Substitutions in a minibinder against a DUF1697 protein

The target was a bacterial DUF1697 domain-containing protein.

Target sequence: MKELREALEADGFAAVRTYIQSGNLVFDFPGPPETRIGELIEKNFGFSPWVLALSPEELRQAAAANPFRDDAGKTVHFFFLDREPETVNRDLAEELRAHSEQWALTGRVAYLRAPDGIGRSKLASKMDRVFPGTQITARNRNTVEKLLGMLPEETGPGGEPS

Starting binder sequence: MKLIIAINGLAGSTNLKELTKKEFKKLMKFVKFLRDNGFKIEIIKKDGLYYIYFYDEDGKDYDDFIVFKIID

Predicted structure:
Amino acid sequence: MKELREALEADGFAAVRTYIQSGNLVFDFPGPPETRIGELIEKNFGFSPWVLALSPEELRQAAAANPFRDDAGKTVHFFFLDREPETVNRDLAEELRAHSEQWALTGRVAYLRAPDGIGRSKLASKMDRVFPGTQITARNRNTVEKLLGMLPEETGPGGEPS
Amino acid sequence: MKLIIAINGLAGSTNLKELTKKEFKKLMKFVKFLRDNGFKIEIIKKDGLYYIYFYDEDGKDYDDFIVFKIID
Repeated sequence: MKELREALEADGFAAVRTYIQSGNLVFDFPGPPETRIGELIEKNFGFSPWVLALSPEELRQAAAANPFRDDAGKTVHFFFLDREPETVNRDLAEELRAHSEQWALTGRVAYLRAPDGIGRSKLASKMDRVFPGTQITARNRNTVEKLLGMLPEETGPGGEPS
Repeated sequence: MKLIIAINGLAGSTNLKELTKKEFKKLMKFVKFLRDNGFKIEIIKKDGLYYIYFYDEDGKDYDDFIVFKIID
């Protein structure tokens, strides 16, 4: 990931920290990062990906809203949506859901508990039909927890970020 | 200054995508770049669809995935 980090830093991204697998970045940037990261990838690779950026508070809120905290992190996936869905096809979700699976939606984050793994999950593979008109990207809970550990530590209400 | 996390799949989402041959070649060039930089990525072609799975930091479990097909 050295080459992408160097390109980002040359383009004004600061404090670019550990790029974890599946395309995660932690950084400081004064402008809108999604457009700029997308432009940089397009310039260097000729491919225009969808990019989703979350503030630290949004990531913390997503983690706090996860109803499946007691399960192994590899069995729980956060599906981050680009917006709150206007339509939720709950009947389709139930049709696709394995008996072992549970899911929930809070705001623009869907949570899937898939004890048998998402590679075999019909529901995971068709989340875009459950939440039509949205762009969706997924991370397992272990990855979300690692990203949280890279954020400035909260000191409580009114504390300053470092 | 804000701390911002960019969460990105290579095709941008778990949504089924339709890619031209040119877009597919560009995507695979980026996938190769990531593999050359230590990413563990599994590519499966089944029934005319491509499934790209990205492993988490341990390299044992899936983190994200992309589903797409190639169109002309």

All structures and binding effects described here were computed, not measured.

The first variant combined p.Leu16Ile and p.Asp64Leu. Binder Leu16 had no consistent target contact, whereas Asp64 hydrogen-bonded to target Thr137 and the Ala138 backbone. The pair was predicted to be severely damaging. The binder could no longer be placed reliably. Leucine's inability to form side-chain hydrogen bonds was a plausible cause, although neither substitution was tested alone.

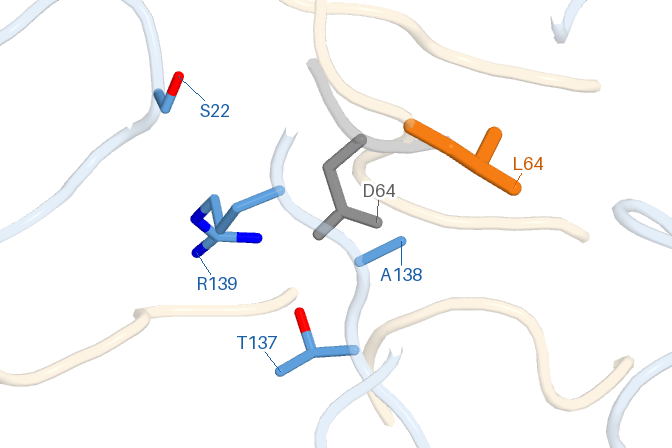
Binder p.Asp64Leu (old side chain gray, new orange) beside target Thr137, Ala138 and Arg139 (blue). The close-ups each come from a single predicted structure, whose polar contacts are dashed; a bond that most other predictions lack is treated as absent in the text.

In the binder's helix, p.Leu27Tyr replaced a leucine resting against target Phe47. This variant was predicted to bind more tightly and became the parent sequence, the basis for further substitutions. Tyr27 kept the contact, perhaps benefiting from the pairing of aromatic rings, and the binder's Leu16 backbone gained a hydrogen bond to target Asp128.

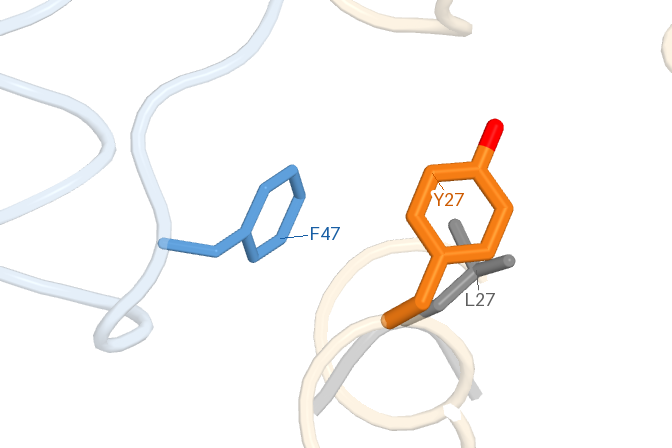
Binder p.Leu27Tyr with target Phe47.

Next, p.Leu3Trp and p.Asp56Ser altered a first-strand leucine touching target Pro56 and Leu151 and a loop aspartate hydrogen-bonded to target Asn140. The modelled interface deteriorated sharply. Trp3 lay against target Phe27, Phe29 and their neighbours, while Ser56 lost the hydrogen bond and binder residues 13–15 lost contacts. Either the bulky indole or the shortened polar side chain could have been responsible.

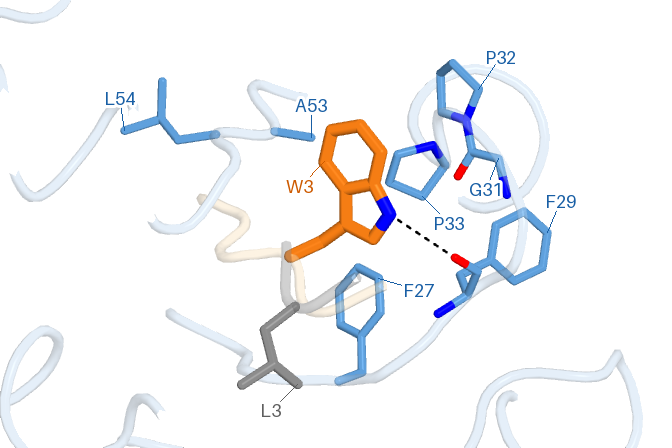
Binder p.Leu3Trp among target Phe27, Phe29 and Pro33.

On its own, p.Ile4Tyr changed a first-strand residue that contacted target Phe27, Pro33 and Ala53. It came out behind in the prediction. Tyr4 formed a backbone hydrogen bond with Phe27 but left Ala53, and binder Ser13 and Asn15 lost contacts. In this parent sequence, accommodating the ring may have unsettled the loop following the strand.

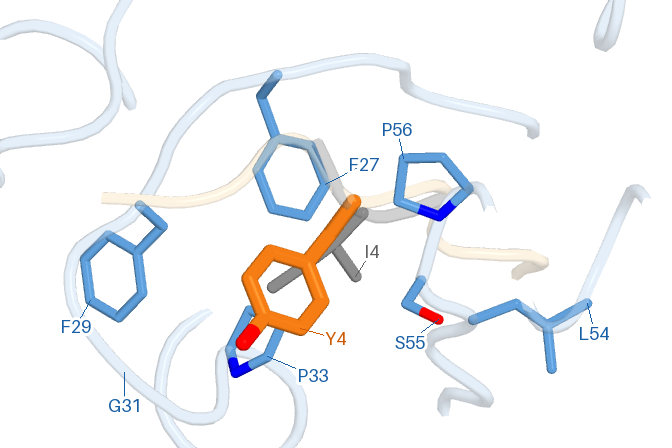
Binder p.Ile4Tyr near target Phe27 and Pro33.

The same substitution, p.Ile4Tyr, was then paired with p.Lys60Tyr, at a loop position without a regular target partner. The result was expected to be a weaker binder than the parent sequence. Tyr4 now also reached target Phe29 and Gly31, but Tyr60 found no partner, and the gains apparently did not offset losses at binder residues 13–15.

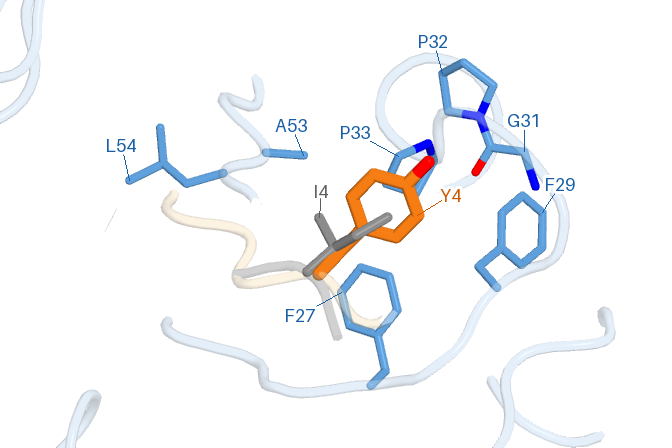
Binder p.Ile4Tyr with target Phe27, Phe29, Gly31 and Pro33.

Further along the strand, p.Gly9Ser added a side chain where glycine had grazed target Ile41, Pro49 and Trp50. Binding was predicted to weaken. Ser9 only brushed Trp50, and binder residues 13–15 again lost contacts, suggesting that glycine's small size or backbone freedom helped to position that loop.

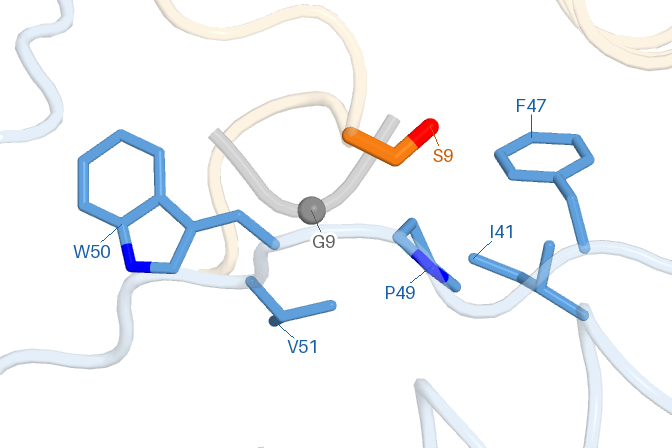
Binder p.Gly9Ser beside target Ile41, Pro49 and Trp50.

Two strand substitutions, p.Ile7Asp and p.Phe54Leu, followed together. Ile7 had lightly touched target Ser22, Gly23, Leu52 and Arg139, and Phe54 had rested on target Ser22. The variant fell far behind in the prediction. No dependable binding arrangement emerged; a charge at a hydrophobic position or the loss of aromatic packing might have explained this.

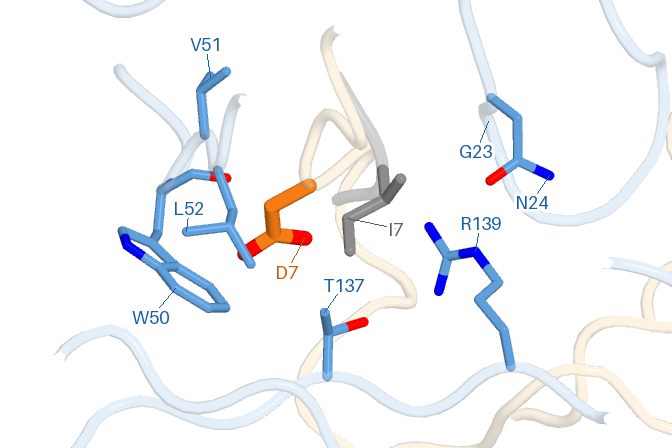
Binder p.Ile7Asp, superimposed on the earlier pose, near target Gly23, Leu52 and Arg139.

With p.Asn8Val, the first strand lost an asparagine in marginal contact with target Gly23, Trp50, Thr137 and Arg139. The substitution was predicted to be damaging. Val8 made a backbone hydrogen bond with Gly23, but losses at binder residues 13–15, including Thr14's bond to target Ile136, probably outweighed it.

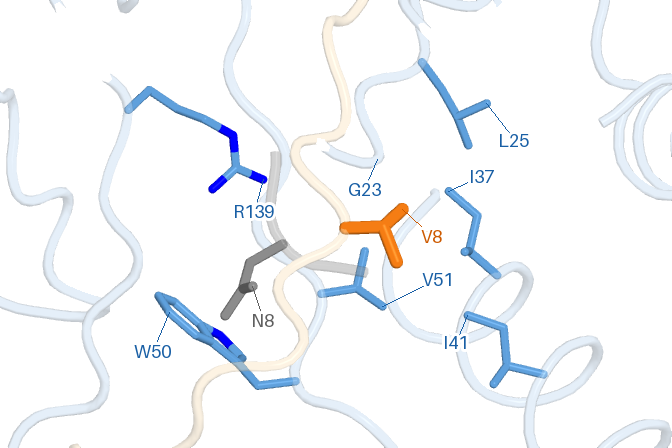
Binder p.Asn8Val with target Gly23, Trp50 and Arg139.

The next variant carried p.Leu10Tyr and p.Lys46Glu. Binder loop residue Leu10 had no persistent contact, and strand residue Lys46 hydrogen-bonded to the target's Gly119 backbone. The modelled interface improved, and both substitutions joined Tyr27 in the parent sequence. Tyr10 packed against target Phe47, while Glu46 had no steady partner. Binder Lys2, Ile7 and Asn8 gained contacts, although residues 13–15 lost some here too. Added aromatic packing was a possible explanation, but the two substitutions were not separated.

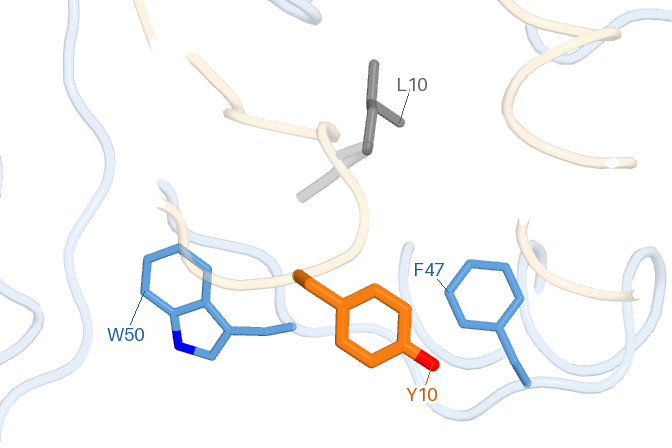
Binder p.Leu10Tyr near target Phe47 and Trp50, with the old binder overlaid on the new pose.

In this background, p.Leu3Lys replaced a leucine that touched target Pro33 and Ser55 and paired its backbone with target Phe27. The variant was predicted to bind more weakly. Lys3 merely leaned on Phe27, and a new salt bridge from binder Asp58 to target Lys146 did not compensate. A charged side chain probably suited this largely nonpolar patch less well.

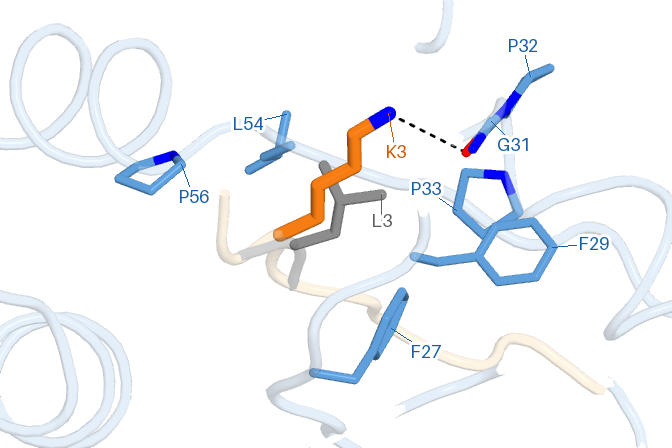
Binder p.Leu3Lys among target Phe27, Pro33 and Pro56.

Another variant combined p.Leu3Lys with p.Leu16Glu, at a strand position then lacking stable contacts, and p.Asp61Val, in a loop touching target Lys74. It came out behind in the prediction. Lys3 again contacted only target Phe27, Glu16 remained unengaged, and Val61 stayed against Lys74. Losing Leu3 could have sufficed, leaving the other effects unresolved.

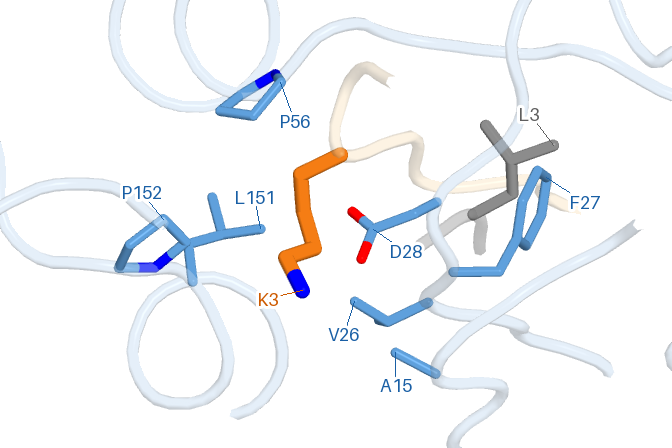
Binder p.Leu3Lys near target Phe27 and Asp28, with the old binder overlaid on the new pose.

The substitutions p.Ile4Arg, p.Asn15Asp and p.Gly38Ser were introduced together. Binder Ile4 by then lay among target Leu54, Leu59, Leu147 and Leu151; in the loops, Asn15 contacted target Ser125 and Arg129, and Gly38 skimmed target Ile20 and Gln21. A weaker binder was expected from the model. The pose shifted, Arg4 moved to target Phe27, and Asp15 sat against target Asp128, while Ser38 changed little. Departure from the leucine cluster and repulsion between the aspartates may both have contributed.

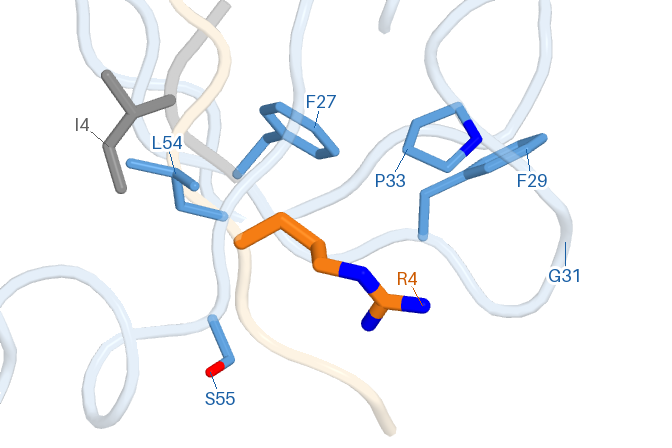
Binder p.Ile4Arg near target Phe27 and Leu54, with the old binder overlaid on the new pose.

A further combination comprised p.Ile4Tyr, p.Phe30Ile and p.Ile70Leu. Binder Ile4 occupied the same leucine cluster, helical Phe30 touched target Ile41, Phe45 and Phe47, and strand residue Ile70 had no lasting contact. The set was predicted to be advantageous and entered the parent sequence. In a shifted pose, Tyr4 lay against target Phe27, Phe29 and Pro33 and hydrogen-bonded to the Gly31 backbone, while binder Ile5 took over the leucine cluster. Ile30 kept only Phe47, and Leu70 remained unengaged. Because Tyr4 had made similar contacts in variants that fell behind, its value probably depended on the surrounding sequence.

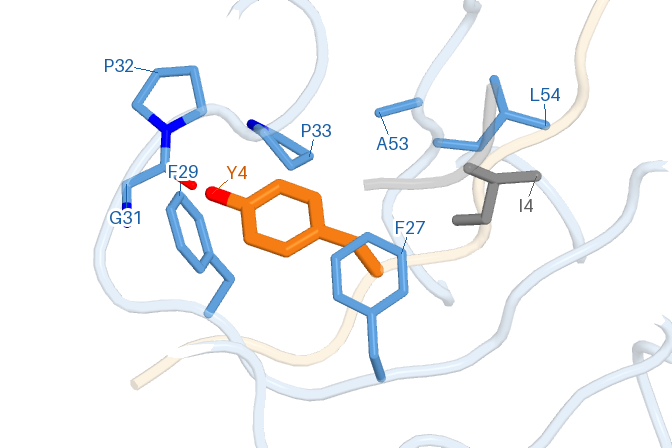
Binder p.Ile4Tyr near target Phe27, Phe29 and Gly31, with the old binder overlaid on the new pose.

Then came p.Tyr4Leu, p.Ile5Val and p.Asn15Lys, which altered those two strand residues and an asparagine now hydrogen-bonded to target Asp128. The modelled interface deteriorated. Leu4 turned to target Leu54 and Leu59, Val5 to target Phe27, Ile37 and Ala53, and Lys15 touched target Ser125 instead of Asp128. The strand appeared to have slipped in register, though no single substitution could be blamed.

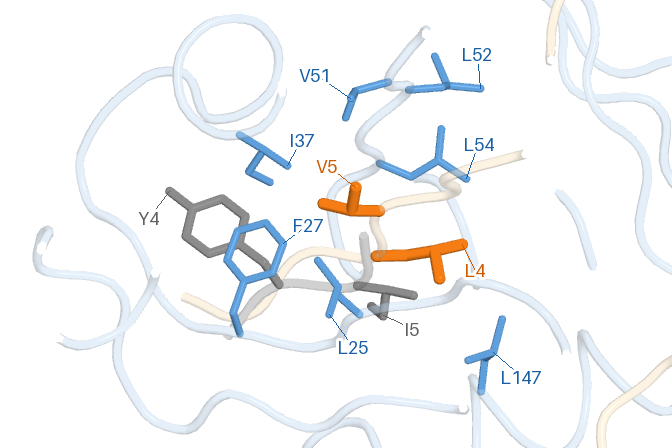
Binder p.Ile5Val and p.Tyr4Leu near target Phe27, Ile37 and Leu54, with the old binder overlaid on the new pose.

The substitution p.Asn8Val recurred in the current parent sequence, where Asn8 touched target Gly23 and used its backbone to bond with Gly23, Thr137 and Arg139. This time it came out ahead in the prediction and was retained. Val8 kept the Gly23 and Arg139 bonds and added packing against target Pro49 and Val51, while binder Tyr10 moved from target Ser22 to Ile41 and Phe47. Valine suits strands and nonpolar surroundings, but apparently helped only once the strand was positioned to reach this patch.

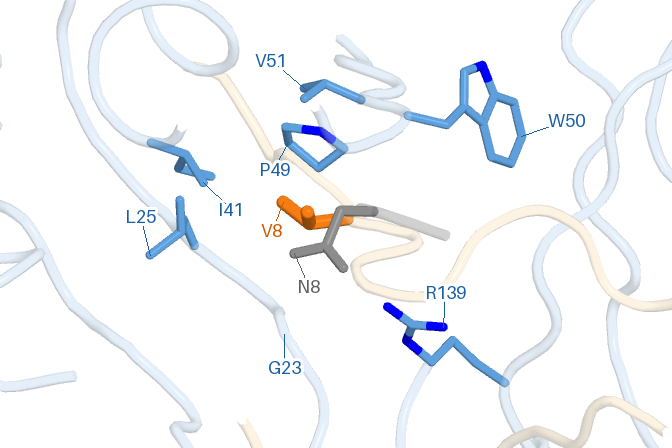
Binder p.Asn8Val among target Gly23, Pro49, Val51 and Arg139.

Together, p.Leu3Lys and p.Tyr53Phe replaced a leucine against target Phe27, Pro56, Leu151 and Pro152 and a strand tyrosine hydrogen-bonded to target Gly119 and Arg120. This variant was predicted to bind more weakly. Lys3 formed a salt bridge with target Asp28 but left Phe27 and Leu151; Phe53 still touched Gly119 but, lacking the hydroxyl, made neither hydrogen bond. Both losses may have mattered.

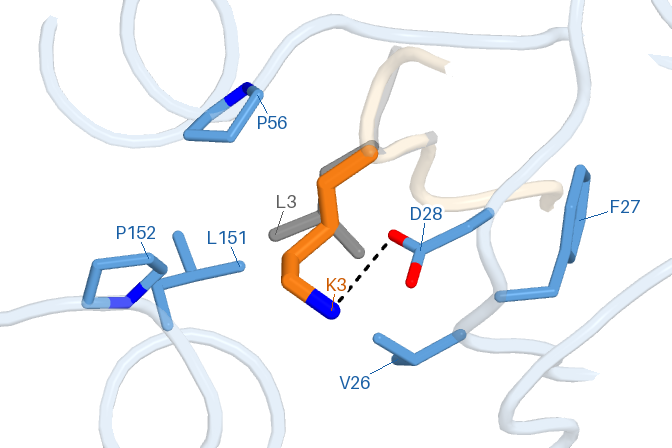
Binder p.Leu3Lys beside target Val26, Asp28, Pro56 and Pro152.

The best design carried p.Ile4Tyr, p.Asn8Val, p.Leu10Tyr, p.Leu27Tyr, p.Phe30Ile, p.Lys46Glu and p.Ile70Leu. Its interface was modelled with confidence, and it was expected to be a much stronger binder than the starting design.

Final binder sequence: MKLYIAIVGYAGSTNLKELTKKEFKKYMKIVKFLRDNGFKIEIIKEDGLYYIYFYDEDGKDYDDFIVFKLID

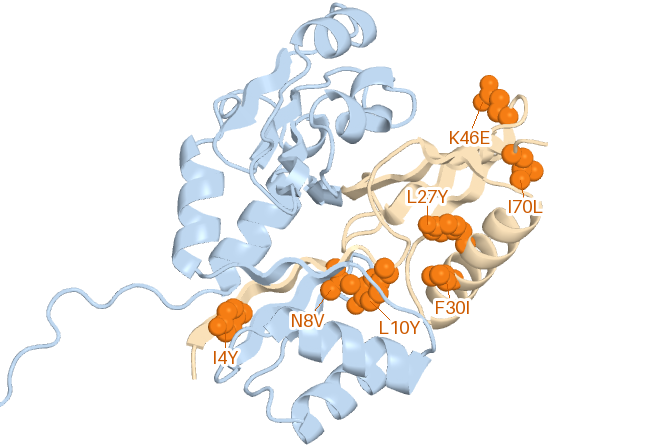
The final complex, with the target pale blue, the binder pale orange and substituted side chains as orange spheres.

Overall, the predictions favored a first binder strand whose backbone paired with target Gly23, Leu25, Phe27 and Phe29 on one side and Trp50, Leu52 and Leu54 on the other. They favored aliphatic side chains at binder positions 3, 5 and 7 and glycine at 9, with Tyr4 and Val8 preferred only in a suitable background. Target Phe47 was covered by aromatic or hydrophobic binder residues at 10, 30 and 33; Tyr27, although advantageous when introduced, was not among the final contacts.

Elsewhere, the preferred model was more polar. Binder Asn15 bonded to target Asp128, Glu46 and Tyr53 to target Arg120, Asp56 and Asp63 to target Asn140, and Asp64 to target Thr137 and Arg139, while binder Tyr62 and Phe65 packed against target Ile118. The predictions disfavored lysine at binder position 3 and serine at 9. On the less direct evidence of combined substitutions, they also argued against tryptophan at 3, charges at 4, 7 or 15, and removal of the hydrogen-bonding groups at 53, 56 or 64.